The target is an immunity protein Imm33 domain-containing protein from Actinomycetes.

Target sequence: MWFGDLAKAAIVSARVARDGVPAGWLYREDPDHDGDSGWRVFAGDESQEYVDDSANAAVVPLRDLIKAEPALEELFEAPSGSAFERGADGFVKAER

Starting binder: STDELLEILQQMTHEEQVRLYEELVRKKESGEGLSDDEEYLYKMLDMIYGPNGRSWLRRRYQQ

Modelled complex:
Amino acid sequence: MWFGDLAKAAIVSARVARDGVPAGWLYREDPDHDGDSGWRVFAGDESQEYVDDSANAAVVPLRDLIKAEPALEELFEAPSGSAFERGADGFVKAER
Amino acid sequence: STDELLEILQQMTHEEQVRLYEELVRKKESGEGLSDDEEYLYKMLDMIYGPNGRSWLRRRYQQ
Repeated sequence: MWFGDLAKAAIVSARVARDGVPAGWLYREDPDHDGDSGWRVFAGDESQEYVDDSANAAVVPLRDLIKAEPALEELFEAPSGSAFERGADGFVKAER
Repeated sequence: STDELLEILQQMTHEEQVRLYEELVRKKESGEGLSDDEEYLYKMLDMIYGPNGRSWLRRRYQQ
């Protein structure tokens, strides 16, 4: 991972950021600015109503996500347009 | 440092973040200008509270 990337932030569902649920679905889009990693990270159990509420989102640096769940580090190397879903044996590449 | 600014944001409630974001938007629109710290906070909050941030979350999750 490029040395400046871990200081960049993701948009993270409060299920992951505050409730401590492991990431279950994440995707990378083009960043909004140089501090945005482009990653959007969800538990995967959220209803549409839950994610529609901005109170249920947080901005979290990638290093904090990796500290909580080290397996994410290699996923965060994937380019914009990538998506991953938690399966029975770990993360698998998903289509959006 | 930007690490300290992110820690501050993470400790704030949703209502506090919205108030801060609205104040930063007001300052930008008034022509007051933002300090470097304020500009960083604005950019981070805009990811969630800005028009593209909320619109992006709804569109992407609806798949």

All structures and binding outcomes described here are computational predictions, and none came from an experiment.

## Variant 1: Ile48→Leu

The binder's Ile48, in helix 3, lay against the target's Ser54, Ala57, Ala58 and Val59. Changing it to leucine left predicted affinity about the same, so the starting design remained the parent, the base for further edits. Leucine lost Ser54 but kept both alanines and the valine, suggesting that this nonpolar patch accepted either branching pattern.

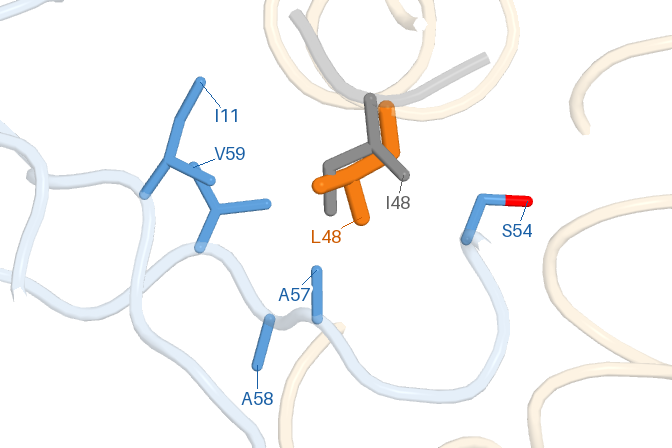
Ile48→Leu, with the old side chain in gray, the new one in orange, and target residues including Ser54, Ala57, Ala58 and Val59 in blue. The close-ups each come from a single predicted structure, whose polar contacts are dashed; some don't hold up in repeat predictions, and the text doesn't count them.

## Variant 2: Tyr61→Trp

In binder helix 4, Tyr61 sat among the target's Trp25, Phe42, Glu46 and Val51 and hydrogen-bonded to Glu46. With tryptophan there, predicted binding was essentially unchanged, and the parent was kept. The larger ring only grazed the target's Glu46 and Gln48, and the contacts did not explain why that loss cost so little.

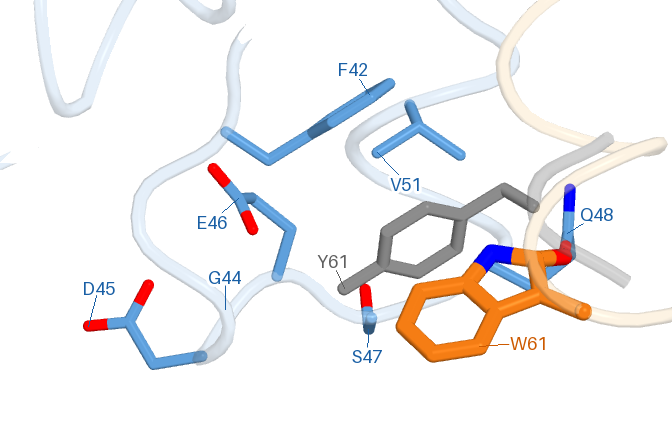
Tyr61→Trp beside the target's Phe42, Glu46, Gln48 and Val51.

## Variant 3: Gly50→Ser and Gln62→Arg

Both edits fell in binder loops, where Gly50 had no lasting contact and Gln62 just brushed the target's Gln48. Predicted affinity rose, and this variant became the parent.

Ser50 still had no steady partner, but Arg62 rested on the target's Trp25 and formed a salt bridge with its Glu85. The binder's Tyr61 also gained a backbone hydrogen bond to that tryptophan. Arginine suits a site with an aromatic ring near a carboxylate, making it the likelier contributor, although neither edit was tested alone.

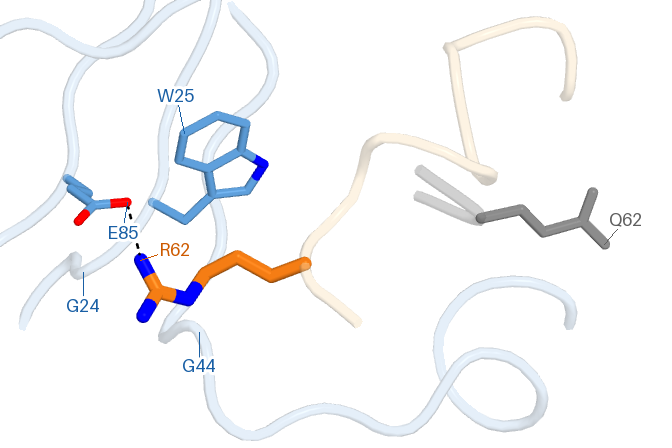
Gln62→Arg near the target's Trp25 and Glu85, with the old binder superimposed on the new pose.

## Variant 4: Leu57→Lys

Leu57, in binder helix 4, made only glancing contact with the target's Tyr27, Glu29 and Arg96. By the model, the lysine variant was about as likely to bind as the parent, and it was set aside. Lys57 hydrogen-bonded to the target's Ser54, but such a bond may gain little over those both groups can make with water.

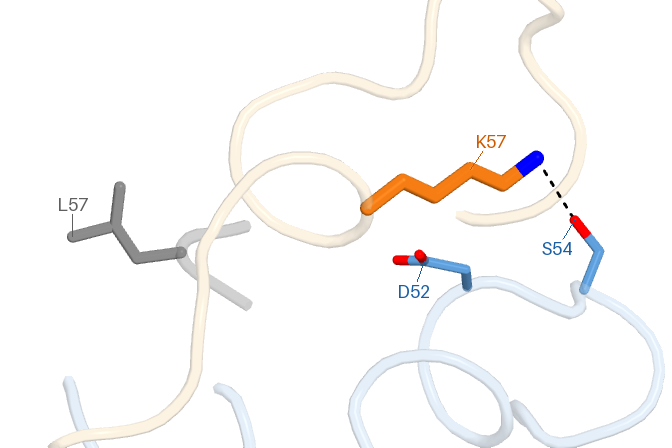
Leu57→Lys with the target's Asp52 and Ser54, the old binder overlaid on the new pose.

## Variant 5: Arg60→Gly

The binder's Arg60, also in helix 4, was just within reach of the target's Arg96. Replacing it with glycine was predicted to strengthen binding, and the edit was carried forward.

The Gly60 backbone now hydrogen-bonded to Arg96, while the binder's Trp56 gained contact with the target's Arg40 and hydrogen bonds to its Gln48 and Val51. Removing a positive side chain beside another probably eased repulsion and let the main chain approach.

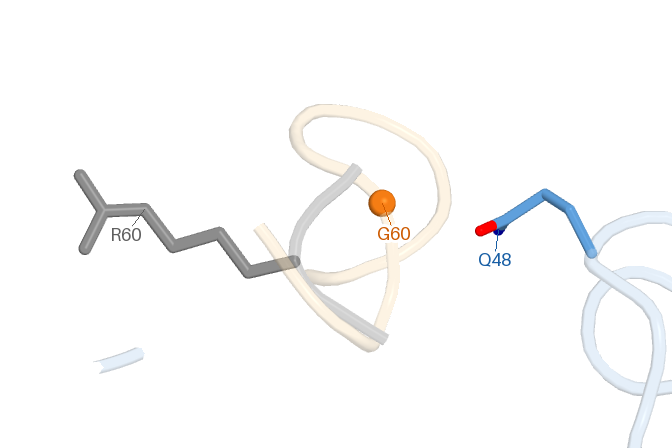
Arg60→Gly and the target's Gln48, with the old binder superimposed on the new pose.

## Variant 6: Met44→Gln

Met44, in binder helix 3, leaned on the target's His33, Gly35 and Val59. Glutamine made no appreciable difference to predicted affinity, and the parent stood. Gln44 hydrogen-bonded to His33 and the Gly35 backbone, but the binder's Lys43 lost its own backbone bond to His33, so gains and losses may have cancelled.

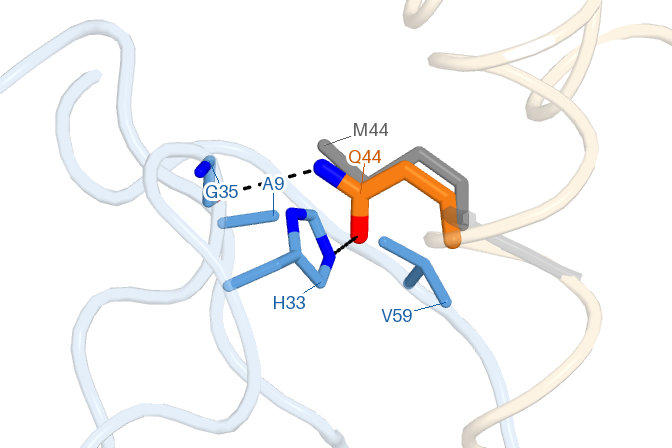
Met44→Gln among the target's Ala9, His33, Gly35 and Val59.

## Variant 7: Asp3→Thr, Leu6→Ile and Met44→Gln

In binder helix 1, Asp3 formed a salt bridge with the target's Arg63, and Leu6 touched its Pro61. These became threonine and isoleucine, while Met44, beside the target's His33, again became glutamine. Predicted binding was weaker, and the variant was dropped.

Thr3 held Arg63 through a hydrogen bond instead, Ile6 met the target's Val59 and Pro61, and Gln44 bonded to its Gly35 backbone. Since Met44→Gln alone had been neutral, suspicion fell on helix 1, through either the lost charge pair or the β-branched residues, which helices tend to disfavor.

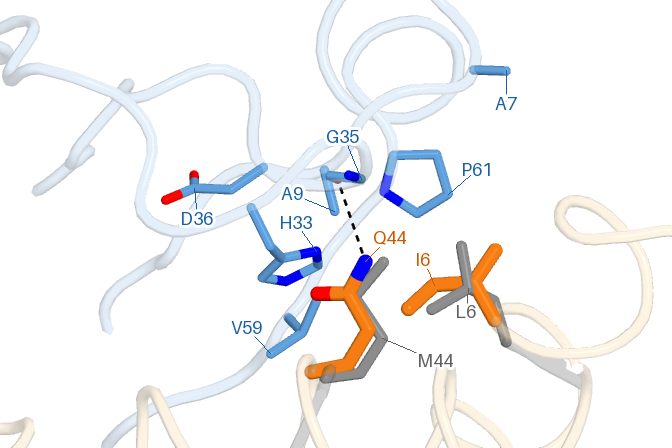
Met44→Gln and Leu6→Ile with the target's His33, Gly35, Val59 and Pro61.

## Variant 8: Tyr49→Arg and Arg59→Thr

Tyr49, in binder helix 3, covered the target's Ser54. Arg59, in helix 4, lay along the target's Arg96 and hydrogen-bonded to its backbone despite their like charges. With both replaced, predicted affinity fell sharply, and the parent was retained.

Arg49 scarcely reached Ser54, Thr59 had no stable contact, and the binder's Ile48 and Arg54 also lost interactions. Any relief of repulsion was apparently outweighed by this loosening, though the blame could not be divided between the edits.

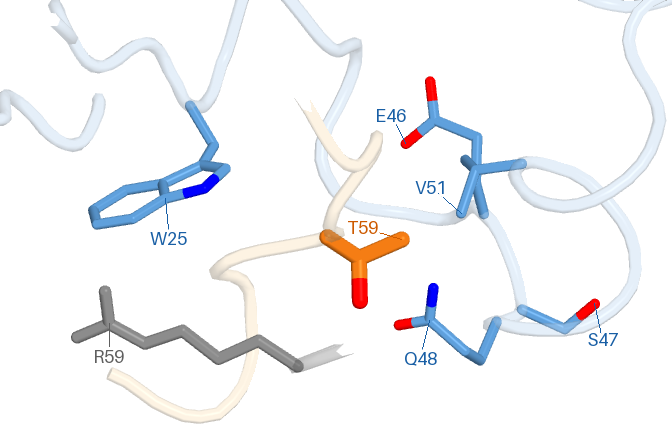
Arg59→Thr with the target's Trp25, Glu46, Gln48 and Val51, the old binder overlaid on the new pose.

## Variant 9: Trp56→Lys

Trp56, in binder helix 4, nestled against the target's Ile11, Arg40, Phe42 and Val51, with hydrogen bonds to Gln48 and Val51. Lysine increased predicted affinity, giving a new parent.

Lys56 exchanged those contacts for a salt bridge with the target's Asp32, which the binder's Met47 now touched as well. The binder's Leu6 and Met44 also reached the target's Ala9. A positive charge probably suited the acidic loop around Asp32, and removing the bulky ring may have let the helices settle differently.

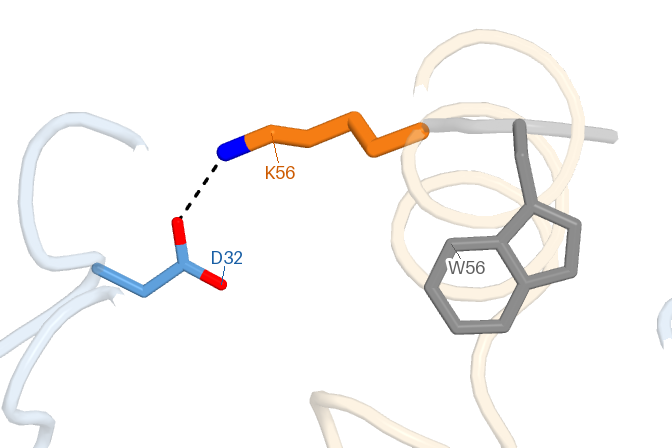
Trp56→Lys beside the target's Asp32, with the old binder superimposed on the new pose.

## Variant 10: Met44→Gln, Asn52→Glu and Ser55→Glu

The binder's Met44 now contacted the target's Ala9, His33, Gly35 and Val59, whereas Asn52 and Ser55, in binder helix 4, had no steady partners. Together the edits made the design more likely to bind, by the model, and all were carried forward.

Gln44 hydrogen-bonded to His33 and the Gly35 backbone, while neither glutamate engaged the target. Glutamine had made the same bonds without benefit in variant 6, so they were not a full explanation. The glutamates may have stabilized their helix, or glutamine may have fitted this parent better.

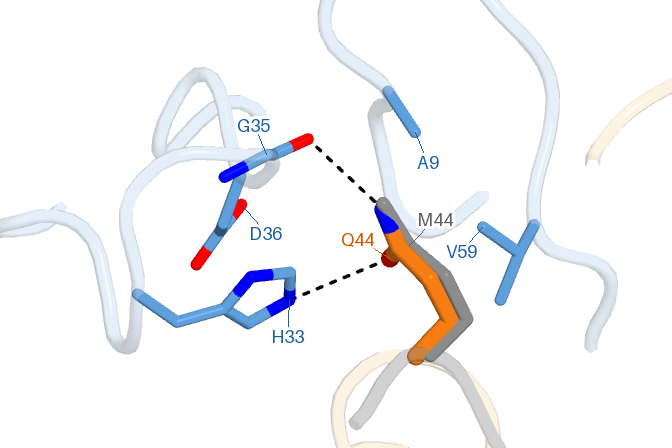
Met44→Gln with the target's His33, Gly35, Asp36 and Val59.

## Variant 11: Lys43→Gln

Lys43, in binder helix 3, rested against the target's His33. Predicted affinity held steady with glutamine, and the edit was not adopted. Gln43 kept that contact, although the binder's Gln44 lost its hydrogen bond to the histidine. The positive charge here seemed dispensable.

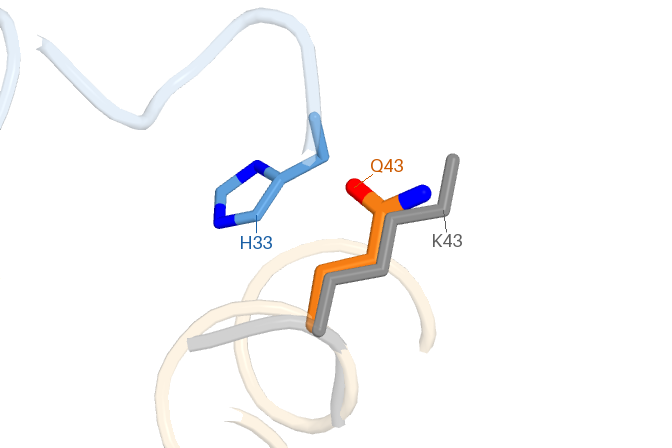
Lys43→Gln next to the target's His33.

## Variant 12: Lys43→Asn, Ile48→Ser and Arg54→Lys

In binder helix 3, Lys43 touched the target's His33, and Ile48 its Ile11, Ala57 and Val59. Arg54, in binder helix 4, lay on the target's Ser54 and hydrogen-bonded to the backbone of its Val51 and Asp52. The combined edits were predicted to weaken binding greatly and were discarded.

Asn43 still met His33, but Ser48 offered only a backbone hydrogen bond to the target's Ser54, which Lys54 hardly reached. Losing the nonpolar side chain at position 48 was a plausible cause, perhaps compounded by the other edits.

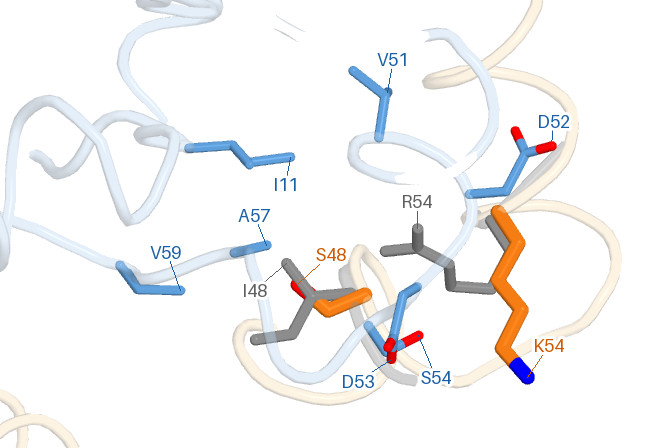
Ile48→Ser and Arg54→Lys with the target's Ile11, Val51, Asp52, Ser54, Ala57 and Val59.

## Variant 13: Met47→Leu

Met47, in binder helix 3, fitted against the target's Ile11, Asp32, His33 and Asp36. Predicted binding with leucine was comparable, so methionine stayed. Leucine reached the same residues, suggesting that nonpolar bulk mattered more than the sulfur.

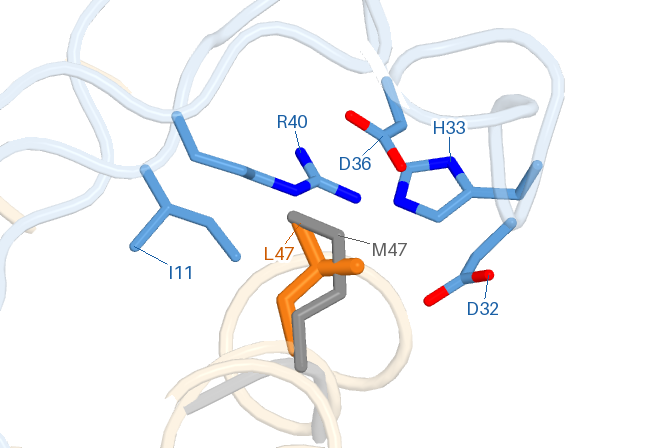
Met47→Leu among the target's Ile11, Asp32, His33 and Asp36.

## Variant 14: Arg54→Ile

This time the binder's Arg54, with its hydrogen bonds to the target backbone at Val51 and Asp52, was changed alone. Predicted affinity hardly moved, and the parent was kept. Ile54 gave up those bonds but lay against the target's Asp52 and Ser54. Close contact could apparently substitute for them, which pointed further toward Ile48→Ser in variant 12 without proving it responsible.

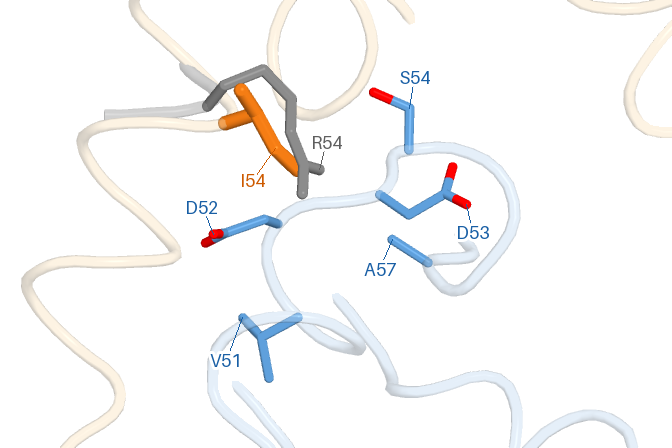
Arg54→Ile beside the target's Val51, Asp52 and Ser54.

## Variant 15: Leu6→Ile, His14→Leu and Gln44→Ser

These edits spanned binder helices 1 to 3. Leu6 touched the target's Ala9 and Pro61, His14 touched its Ser54 and Ala55, and Gln44 hydrogen-bonded to its His33 and Gly35. Predicted affinity decreased steeply, and none of the edits was kept.

Ile6 retained only Pro61 and Leu14 only Ala55, while Ser44 appeared too short to make glutamine's bonds. The binder's Ile48 also came away from the target's Val59. The cost may have been cumulative, though Leu6→Ile had also been part of variant 7.

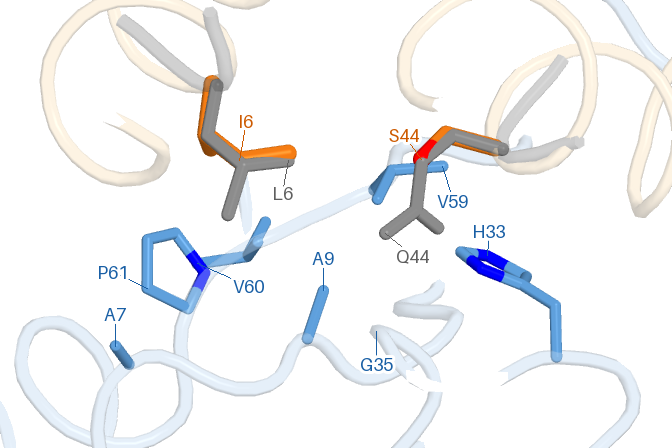
Gln44→Ser and Leu6→Ile with the target's Ala9, His33, Gly35, Val59 and Pro61.

## Variant 16: Tyr61→Phe

The binder's Tyr61 still sat among the target's Trp25, Phe42 and Val51, hydrogen-bonded to its Glu46. Removing the hydroxyl left predicted binding much as before, and tyrosine was retained. Phe61 lost the Glu46 bonds but preserved the ring contacts and a backbone bond to the target's Tyr27, so the hydroxyl probably added little.

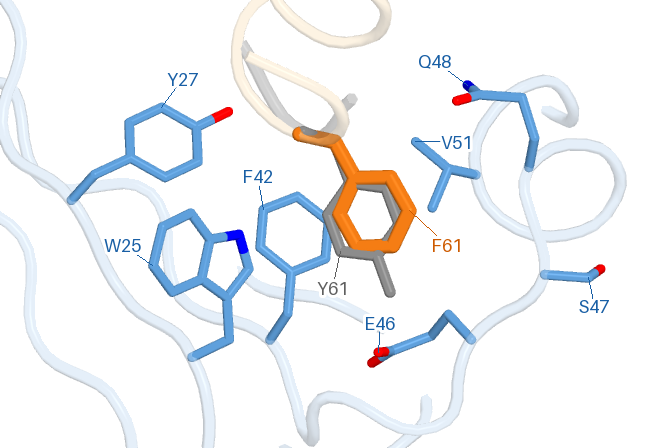
Tyr61→Phe among the target's Trp25, Tyr27, Phe42, Glu46 and Val51.

## Variant 17: Gln10→Tyr

Gln10, in binder helix 1, hydrogen-bonded to the target's Asp64. The tyrosine variant was about equally likely to bind, by the model, and did not replace the parent. Tyr10 instead touched and hydrogen-bonded to the target's Ala17 and Arg18, apparently an even trade.

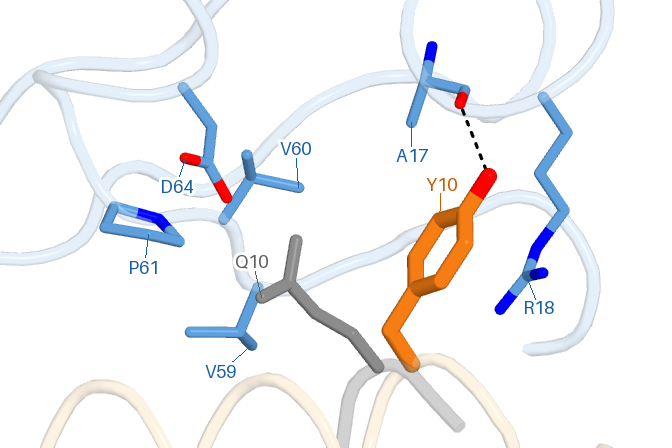
Gln10→Tyr with the target's Ala17, Arg18 and Asp64.

## Variant 18: Asp3→Asn, Leu6→Phe and Lys56→Arg

The binder's Asp3 by now only skimmed the target's Ala7 and Arg63, while Leu6 touched its Ala9 and Pro61, and Lys56 paired with its Asp32. Predicted affinity was similar after the edits, and the parent stood.

Asn3 hydrogen-bonded to Arg63, Phe6 extended onto the target's Val59, and Arg56 preserved the salt bridge. Hydrogen bonds lost by the binder's Gln10 and Gln44 may have offset the gains.

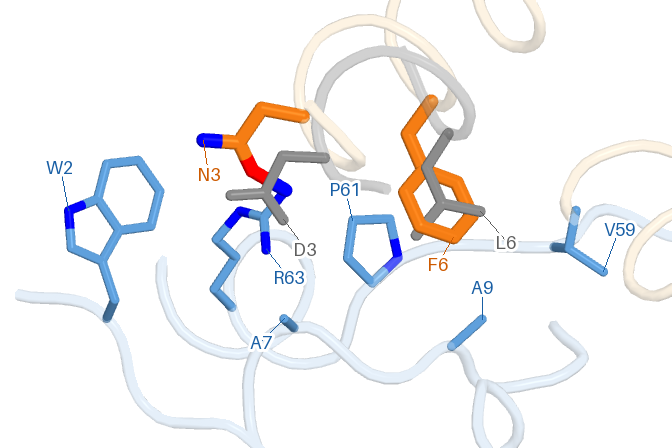
Leu6→Phe and Asp3→Asn with the target's Ala9, Val59, Pro61 and Arg63.

## The resulting design

The best design was variant 10, with far stronger predicted binding than the start and a confidently modelled interface. It carried Met44→Gln, Gly50→Ser, Asn52→Glu, Ser55→Glu, Trp56→Lys, Arg60→Gly and Gln62→Arg.

Final binder: STDELLEILQQMTHEEQVRLYEELVRKKESGEGLSDDEEYLYKQLDMIYSPEGREKLRRGYRQ

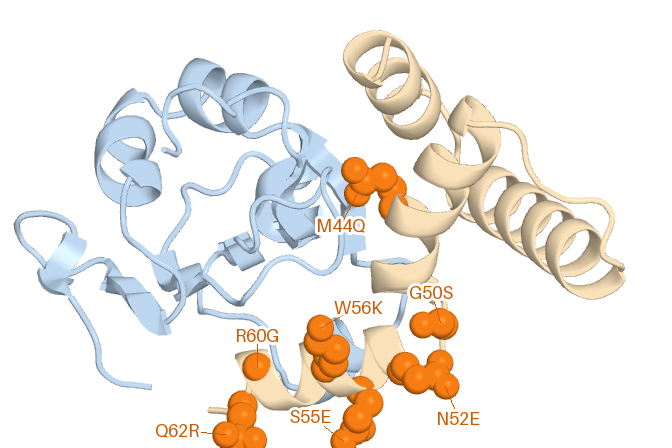
The final complex, with the target in pale blue, the binder in pale orange, and side chains that differ from the start as orange spheres.

## What the predictions favored

The clearest preferences, each isolated by a single edit, lay in binder helix 4: lysine at 56, facing the target's Asp32, and glycine rather than arginine at 60, beside its Arg96. Arginine also appeared acceptable at 56. The binder's Leu57 ended up on the target patch once covered by Trp56, while tyrosine or phenylalanine at 61 fitted against the target's Trp25 and Phe42. Arg62 accompanied a gain, but its salt bridge was absent from the final interface.

In helix 3, the predictions favored medium-sized nonpolar side chains at 47 and 48, over the target's Ile11, Ala57 and Val59, and a residue long enough at 44, glutamine or methionine, to reach its His33 and Gly35. Binder positions 10, 43 and 54 tolerated the single edits tried.

The changes to avoid appeared only in combinations, so each remained a suspect: serine at 44 or 48, β-branched residues at 3 and 6, and replacement of the binder's His14, Tyr49 or Arg59. Overall, the predictions favored keeping the nonpolar contacts intact while matching the target's local charges, and extra hydrogen bonds alone were no reliable guide.